The site on this GNAT family acetyltransferase from Sordariomycetes poses a mixed chemical problem. Its helices place basic side chains and a glutamate among nonpolar ones, next to a glycine-rich loop that offers mostly backbone. A binder has to cover the greasy patches while finding partners for the polar groups it takes out of water.

Target: MTAISSHSNVPRLSFPRQSAPRFTARAARSLPTVAIVTTAAAFAEIAKNSSAMDPPFEVDGLTLSRANAEDVPAIKAIVTKAYTKYIDRIGKPPAPMTADYHVLITSHDVFVLKLPSTGDIVGSVVLKDDPGTNSVKINNLVVDTTVQGRGFGGFLMRYAEAFAKSRDRPALTLFTNAMMYENLTLYPKMGFMETERKSEDGYERVYFRKELS

Starting antibody Fv: VH: DVQLQESGPSLVKPSQTLSLTCSVTGDSITDDLDSWIRKFPGNRLEYMGYVFDEEIIGYNPSLKSRISITRDTSKNQYYLDLNSVTTEDTATYYCANELDFYWGQGTLVTVSA VL: DIVLTQSPATLSVTPGNSVSLSCRASQSITDFLHWYQQKSHESPRLLIKYDGELASGIPSRFRGRGRGTRFRLSINSVETEDFGMYFCQQSGSKPDTFGGGTKLEIK

In silico complex, binder last:
């Protein structure tokens, strides 16, 4: 399965704020550096009780919840918005666009990120504990393209790290399509190291691993 | 619509710290690789480094003892500090975002006594 | 560091003719090579990203081809606005590096 971020789709480390324009010209909002540290510190405090890494959480005014079947249409809508542009580049729909999210909810750990003001789902992450590689695999991480620039991707990535640590896994793993150049540029600079490239399931895939501290 | 604009001193004395600001309008500095690149006399370009967030920062190894890249998301700005400059640091300095490939206009900084 | 060697250093051409500029990498960078144009007193302008993807607003007379260690930028039927400096950049291995440039000038 593909792990991804949107591109316009890359993780966006932005903070919600309610008086600024959405994703366009951003007047200076109060987005203190402390908020990122606060998010990591908040997850570290929750992680002291390993069972507490199972949401729901309210962190930095965002709600993270385990996905249920009623969330599937919203998840698929976000995936469609985020991946449609890659169809021409890859020559067929990226794997996340054809995945069965009803199956994923039962076979993986699937979470949704919600805005407090509307309750809208703005992002999703699909995780799988992977003892064989001693890691947690990020199968899919996606943020609604209409609310990018607000840090939601980074929030989900930090949750994935905390989730892995709560499972005593020293690493995150993921793969992305070789034609998703934005991800291939971003992930190494986020501390992921390329481990493998291969053709599988009709896709050209690039595998990454990030050792957690 | 996206604009990046460098600002700071045009003249710096040797051994001082060169400090530049990149002001960004039209998009957030979050969720991109906010980078600095410089162009020396003679047209050689050098990638200096990037900031993605307070934990994800990377510097060109040739500069790592002297360079700091930071940001202030409340002002939608990011910054370059280059310590202990010499005349060899005379260059045009550009800010750029790497994922969307926008560049600032550049600012010439001369290092001379 | 990956060294990018651009050749020739200077290329003189009569408008209307076609040219090809070379960028050679010291190690494979797959297709993580980008091409920029820079005119006097301007910032670099992205022409091609990821070897073959034409940047928005760039005329189709520009074309990138290559993979691995050998890359070329072609300009079919050079126009007077095309004169200036051309740089390649790689983002396939840290740190990112740039070529030394090719000056395209009128013959």
């Amino acid at each position: 399965m593909t792990a991804i971020s949107s591109h316009s789709n890359v993780p966006r480390l932005s903070f919600p704020r309610q008086s600024a324009p959405r994703f366009t010209a951003r007047a200076a909002r109060s987005l203190p550096t402390v908020a990122i540290v606060t998010t990591a510190a908040a997850f570290a405090e929750i992680a002291k009780n390993s069972s507490a890494m199972d949401p729901p959480f309210e962190v930095d005014g965002l709600t993270l919840s385990r996905a249920n079947a009623e969330d599937v249409p919203a998840i698929k809508a976000i995936v469609t918005k985020a991946y449609t542009k890659y169809i021409d580049r890859i020559g067929k729909p990226p794997a996340p666009m054809t995945a069965d999210y009803h199956v994923l909810i039962t076979s993986h750990d699937v979470f949704v990120l919600k805005l407090p003001s509307t309750g809208d789902i703005v992002g999703s992450v699909v995780l799988k504990d992977d003892p064989g590689t001693n890691s947690v695999k990020i199968n899919n991480l996606v943020v609604d393209t209409t609310v990018q620039g607000r840090g939601f991707g980074g929030f989900l990535m930090r949750y994935a790290e905390a989730f892995a640590k709560s499972r005593d896994r020293p690493a995150l793993t993921l793969f992305t399509n070789a034609m998703m150049y934005e991800n291939l540029t971003l992930y190494p600079k986020m501390g992921f190291m390329e481990t493998e490239r291969k053709s599988e399931d009709g896709y050209e895939r690039v595998y990454f691993r990030k050792e957690l501290s | 619509d996206v604009q990046l604009q460098e600002s700071g001193p045009s003249l710096v004395k040797p051994s001082q710290t060169l400090s530049l600001t990149c002001s960004v309008t039209g998009d957030s500095i979050t969720d991109d690789l906010d980078s600095w690149i410089r162009k020396f006399p003679g047209n050689r370009l050098e990638y200096m480094g990037y900031v993605f967030d307070e934990e994800i920062i990377g510097y060109n190894p040739s500069l790592k003892s002297r360079i700091s890249i930071t940001r202030d998301t409340s002002k939608n700005q990011y910054y370059l500090d280059l310590n202990s400059v010499t005349t060899e640091d005379t260059a045009t300095y550009y800010c750029a975002n790497e994922l969307d490939f926008y560049w600032g206009q550049g600012t010439l900084v001369t290092v001379s006594a | 560091d990956i060294v990018l060697t651009q050749s020739p250093a200077t290329l003189s051409v009569t408008p209307g003719n076609s040219v090809s500029l070379s960028c050679r990498a010291s190690q494979s960078i797959t297709d993580f090579l980008h091409w920029y144009q820079q005119k006097s007193h301007e910032s670099p302008r992205l022409l091609i990203k990821y070897d073959g993807e034409l940047a928005s607003g760039i005329p189709s007379r520009f074309r990138g081809r290559g993979r691995g260690t050998r890359f070329r930028l072609s300009i079919n039927s050079v126009e007077t606005e095309d004169f200036g400096m051309y740089f390649c950049q790689q983002s396939g291995s840290k740190p990112d590096t740039f070529g030394g440039g090719t000056k395209l000038e009128i013959k």

Structure-based prediction, rather than measurement, supplies every structure and binding effect described here. Binder residues are marked HC (heavy chain) or LC (light chain) and numbered sequentially along each chain; unmarked residues belong to the target. Each candidate is made from the baseline, the best design so far, and compared with it.

## Candidate 1

Against the baseline, the HC S28N variant ties on predicted affinity. The CDR-H1 serine rests against G149, and asparagine keeps that contact while adding a hydrogen bond to its backbone. The pose shifts and HC D100 pairs with R12, but these additions bring no net benefit. Serine stays.

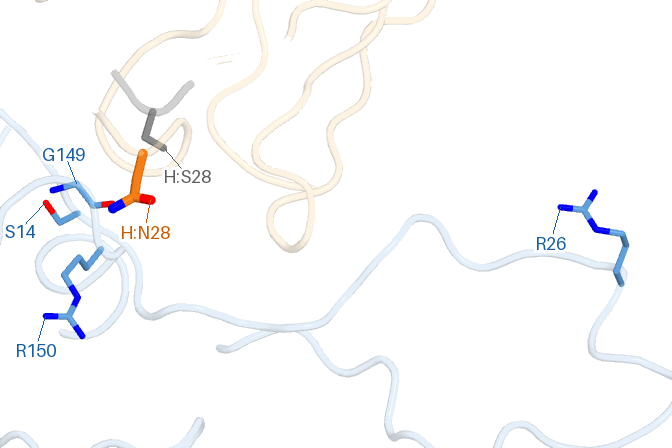
HC S28N near target G149 and R150, with the old side chain gray, the new one orange and target residues blue. Only one of the repeated predictions is pictured each time, with dashes for its possible hydrogen bonds; the discussion ignores those that don't recur across predictions.

## Candidate 2

LC S91A leaves predicted binding flat. This CDR-L3 serine only grazes T185, and alanine has no steady contact in the shifted pose. The hydroxyl seems to contribute little, and the baseline stands.

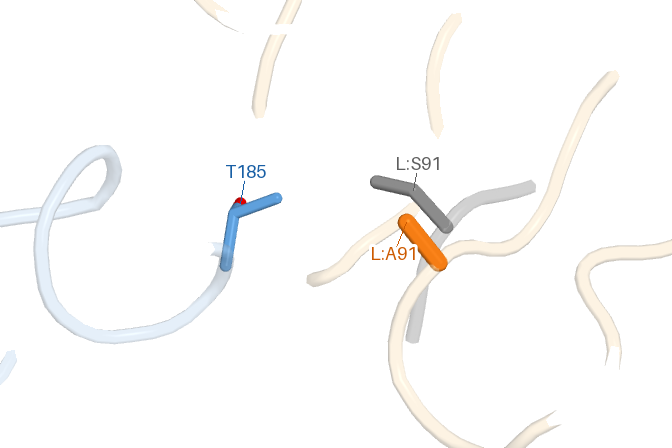
LC S91A beside target T185.

## Candidate 3

Computed affinity after HC E54D stands below the baseline's. The CDR-H2 glutamate has no lasting target contact, yet shortening it leaves the complex without a reliable model. The contacts do not explain the loss, and glutamate is retained.

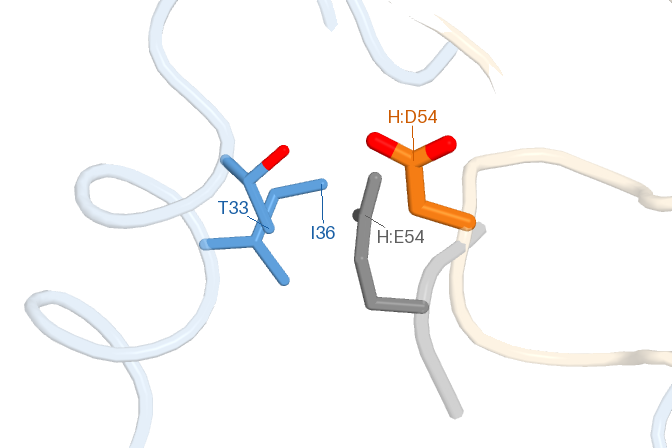
HC E54D laid onto the baseline pose, with target T33 and I36.

## Candidate 4

HC S28G, HC Y50K and LC D96A are modeled together and appear to impair binding severely. In the baseline, HC S28 touches G149, HC Y50 lies against K189 and hydrogen-bonds to its backbone, and LC D96 forms a salt bridge with it. The variant cannot be placed with confidence and is dropped. Removing an acid and adding a lysine around K189 plausibly hurts, though the three effects cannot be separated.

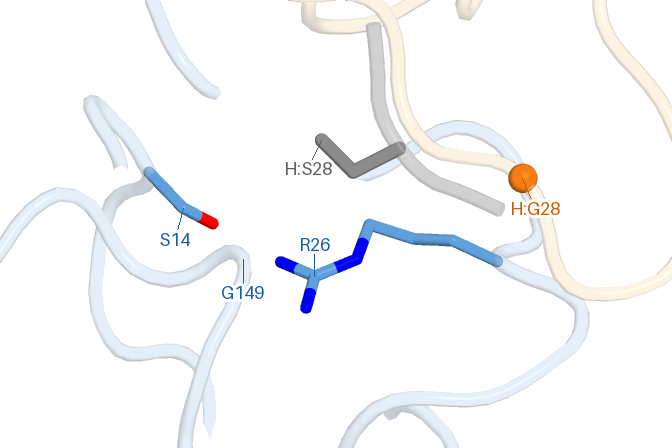
HC S28G laid onto the baseline pose, with target S14, R26 and G149.

## Candidate 5

If the binder takes on LC K94A, its engagement with the target is predicted to be enhanced. The CDR-L3 lysine hydrogen-bonds to the P188 backbone, whereas alanine makes no steady contact. The pose shifts, giving up the hydrogen bond from HC Y47 to K189 and gaining salt bridges from HC D100 to R12 and LC E53 to R89. Shedding a positive charge may let the binder sit better on this basic surface. This becomes the baseline.

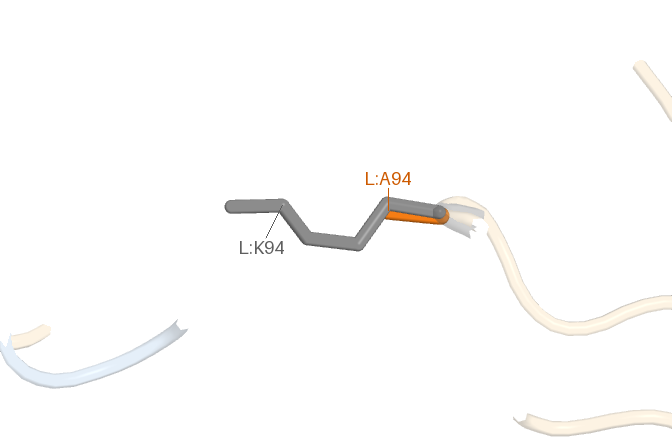
LC K94A with the old binder laid onto the new pose, where no target residue is close enough to draw.

## Candidate 6

The variant with HC Y50F, HC D53K and HC E55Y loses heavily on predicted affinity. In the current pose, HC Y50 contacts K189, HC D53 brushes F15 and HC E55 has no steady partner. No dependable pose emerges for the variant, which is discarded. Both acids paired with R158 in the starting design, so making CDR-H2 more positive may be unfavorable, but no single mutation can be blamed.

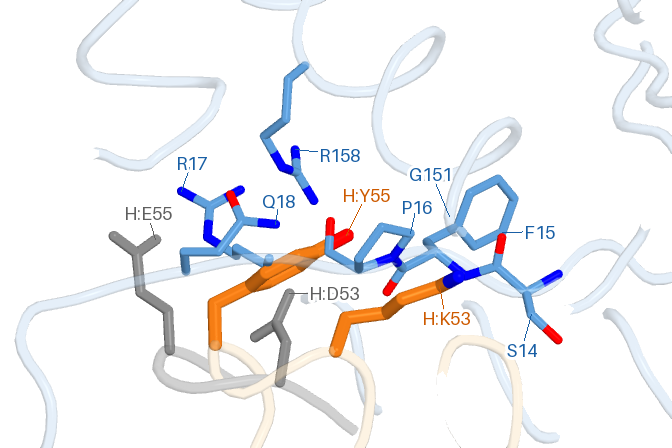
HC E55Y and HC D53K laid onto the baseline pose, with target F15, R17 and R158 among the residues drawn.

## Candidate 7

HC T30I, HC F52L and LC D96E together send predicted binding sharply up. Isoleucine extends the threonine's contact with G149 to R150. Leucine keeps the phenylalanine's contact with L186 but lets go of F15. Glutamate, one methylene longer than aspartate, turns a marginal contact with K189 into a salt bridge.

As the pose shifts, HC D31 loses a backbone hydrogen bond to R12 and HC L33 leaves L186. Better reach to the lysine and wider coverage of the loop are plausible causes of the gain, though the credit belongs to the set. All three are carried forward.

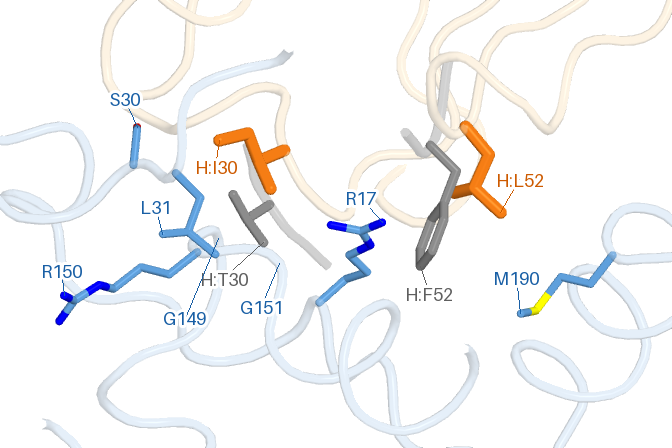
HC T30I and HC F52L, with target G149, R150 and M190 among the residues drawn.

## Candidate 8

Predicted affinity after HC L52K, HC E55Q and LC E96L falls far below the baseline's. The mutations put a charge where leucine meets L186 and remove the acids that pair with R158 and K189. Any of these could be costly, and the variant's placement is uncertain. None is kept.

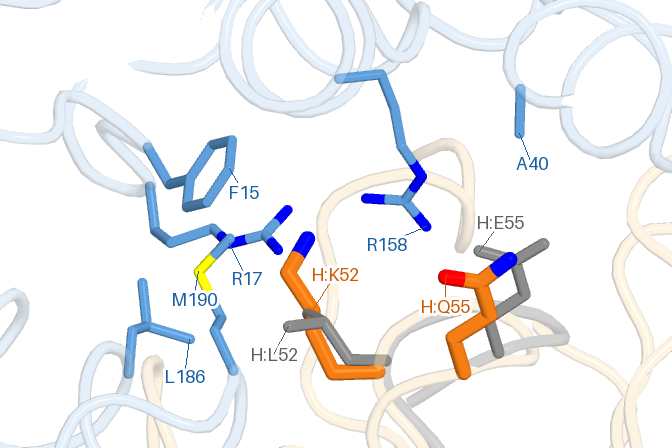
HC L52K and HC E55Q laid onto the baseline pose, with target R158, L186 and M190 among the residues drawn.

## Candidate 9

Modeling HC L33T, HC Y50P and LC E96Q suggests greatly impaired binding. All three original residues meet K189, the leucine and tyrosine through packing and the glutamate through charge. Smaller side chains and a neutral amide would be expected to dismantle that enclosure. No trustworthy pose results, and the baseline is unchanged.

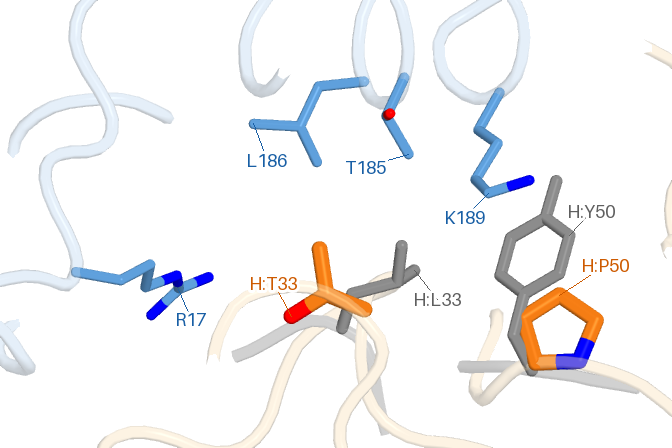
HC L33T and HC Y50P laid onto the baseline pose, with target R17, T185, L186 and K189.

## Candidate 10

With HC D31T, HC Y50P and HC L99E, engagement is predicted to be much weaker. HC D31 hydrogen-bonds to the backbone of G149, R150 and G151, while threonine holds no steady contact. Proline still touches K189. In CDR-H3, a leucine lying across E182, T185 and L186 becomes an acid close to E182.

The pose shifts, and HC S28 and HC I30 lose G149. New contacts from HC I29 to Q148 and HC L33 to E182 and T185 apparently cannot offset the charge repulsion and the loosened hold on the loop. The set is rejected.

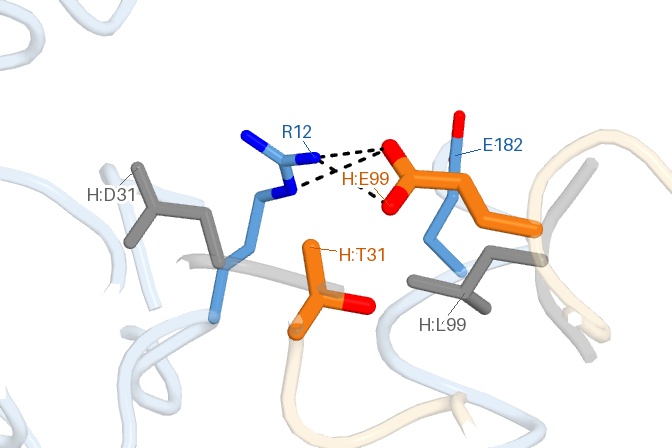
HC D31T and HC L99E with the old binder laid onto the new pose, near target R12 and E182.

## Candidate 11

The HC E98D variant ties with the baseline on computed affinity. This CDR-H3 glutamate paired with K189 in the starting design, but neither it nor the aspartate holds a steady contact now. That may be why shortening it matters little despite a shift in pose. Glutamate remains.

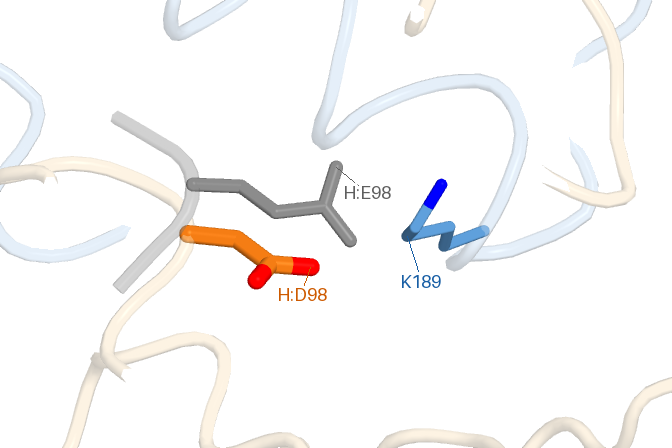
HC E98D near target K189.

## Candidate 12

HC D100K, LC T30Y and LC F32L bring predicted binding up. HC position 100 has no steady target contact with either charge. In CDR-L1, tyrosine lies against R197, which threonine scarcely reached, and leucine preserves the phenylalanine's contacts with Y181 and L184.

In the shifted pose, HC Y50 regains its hydrogen bond to the K189 backbone, LC Y50 meets E182, and LC S91 forms a backbone hydrogen bond with T185. HC I56 leaves K189 and HC L99 leaves L186. An aromatic ring suits an arginine neighbor, but its share of the gain is not isolated. All three enter the baseline.

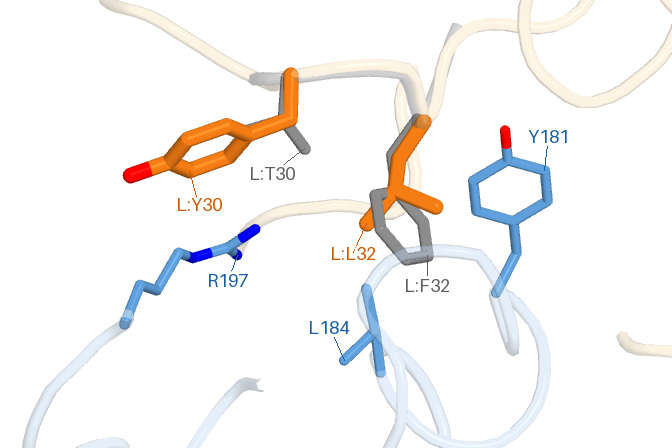
LC F32L and LC T30Y with the old binder laid onto the new pose, beside target Y181, L184 and R197.

## Candidate 13

Modeled affinity after LC E96L stands far below the baseline's. Leucine cannot replace the salt bridge to K189, and the complex has no convincing pose. Because this mutation is made alone, it supports the inference that the lysine needs an acidic partner here. Glutamate stays.

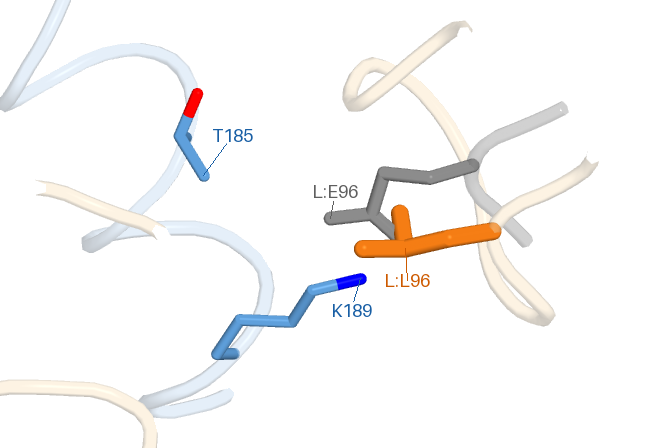
LC E96L near target T185 and K189.

## Candidate 14

HC D31E, LC Y30P and LC L32W appear in the model to impair binding strongly. Glutamate trades the aspartate's hydrogen bond to G151 for bonds to the backbone of F152, G153 and G154, and touches M1 and G151. However, proline hardly reaches R197, and tryptophan keeps L184 but loses Y181.

The pose shifts, parting LC D31 from Y181 and LC Y50 from E182. The light-chain losses may outweigh the added hydrogen bonds, and the set is not adopted.

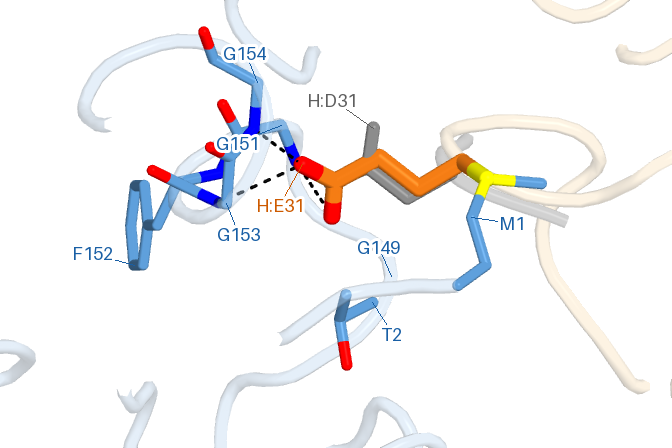
HC D31E, with target M1 and G151 through G154 among the residues drawn.

## Candidate 15

If the binder takes on LC Y50D, its engagement is expected to be greatly impaired. The CDR-L2 tyrosine spans Y181 and E182, while aspartate contacts only Y181. The shifted pose adds a salt bridge from HC E98 to K189 and a hydrogen bond from LC D51 to Y181, but loses the bond between LC S91 and T185. A small acid is probably a poor substitute for a broad ring so near E182. Tyrosine is retained.

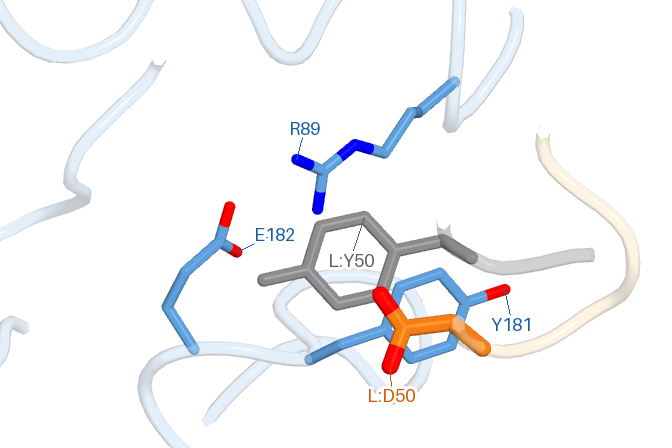
LC Y50D beside target R89, Y181 and E182.

## Candidate 16

The variant with HC G26H, HC Y50R and HC E98Y loses by a wide margin on predicted affinity. HC G26 has no steady contact, HC Y50 grips K189 and its backbone, and HC E98 skims T185 and K189. Adding an arginine and removing an acid near that lysine may cause repulsion, although no reliable pose is available to show it. The baseline holds.

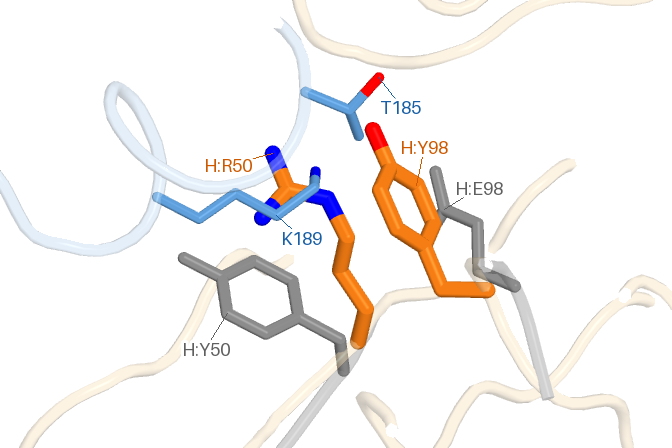
HC Y50R and HC E98Y laid onto the baseline pose, near target T185 and K189.

## Candidate 17

HC D53S, LC E53I and LC E96M drive predicted binding far down. They remove acids that form salt bridges with R158, R89 and K189, respectively, and the variant's position is unresolved. Losing the partner of K189 might suffice, so the cost of the other two is unknown. None is carried forward.

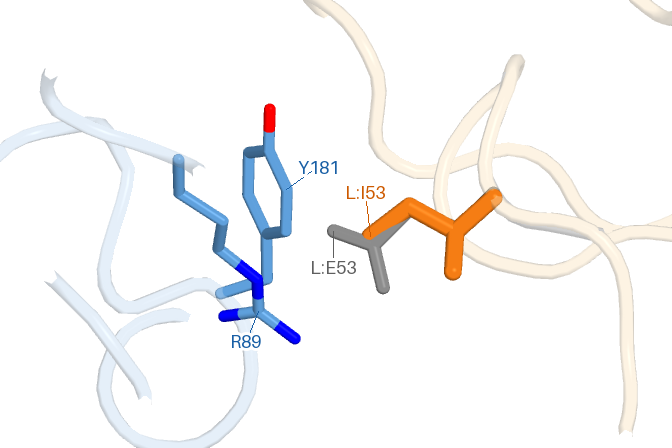
LC E53I laid onto the baseline pose, near target R89 and Y181.

## Final design and site preferences

Candidate 12 is the best overall, with a confidently modeled interface and predicted binding far better than the start. It carries HC T30I, HC F52L, HC D100K, LC T30Y, LC F32L, LC K94A and LC D96E.

Final sequence: VH: DVQLQESGPSLVKPSQTLSLTCSVTGDSIIDDLDSWIRKFPGNRLEYMGYVLDEEIIGYNPSLKSRISITRDTSKNQYYLDLNSVTTEDTATYYCANELKFYWGQGTLVTVSA VL: DIVLTQSPATLSVTPGNSVSLSCRASQSIYDLLHWYQQKSHESPRLLIKYDGELASGIPSRFRGRGRGTRFRLSINSVETEDFGMYFCQQSGSAPETFGGGTKLEIK

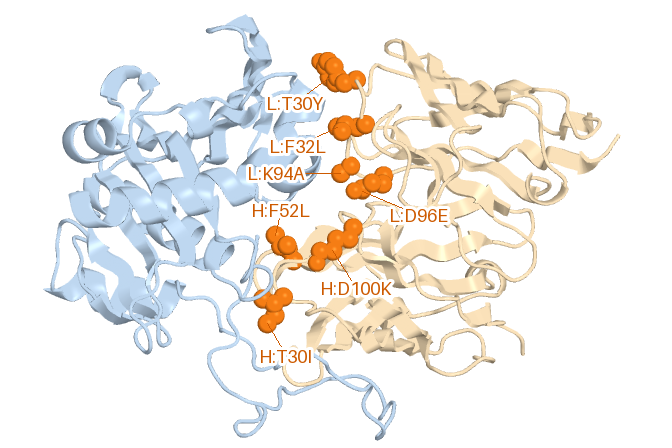
The final complex, with the target pale blue, the binder pale orange and side chains that differ from the start as orange spheres.

The predictions favor an interface built around K189, with glutamate at LC 96 for its charge and HC L33 and HC Y50 against its side chain. They also favor a ring at LC Y50 across Y181 and E182. Single mutations support LC E96 and LC Y50, along with alanine over lysine at LC 94.

The remaining preferences rest on grouped mutations and modeled contacts. Acids at HC 53, HC 55 and LC 53 meet R158 and R89. Aliphatic residues at HC 52, HC 56, HC 99 and LC 32 cover the helical surface from Y181 to M190, where LC D31 and LC S91 add hydrogen bonds, and LC Y30 reaches R197. HC S28 and HC D31 hydrogen-bond to the glycine-rich loop, with HC I30 resting against it.

The predictions disfavor neutralizing LC 96, crowding K189 with positive charge, placing acids next to E182 and shortening HC E54. They give no reason to pursue extra hydrogen bonds at the expense of light-chain packing.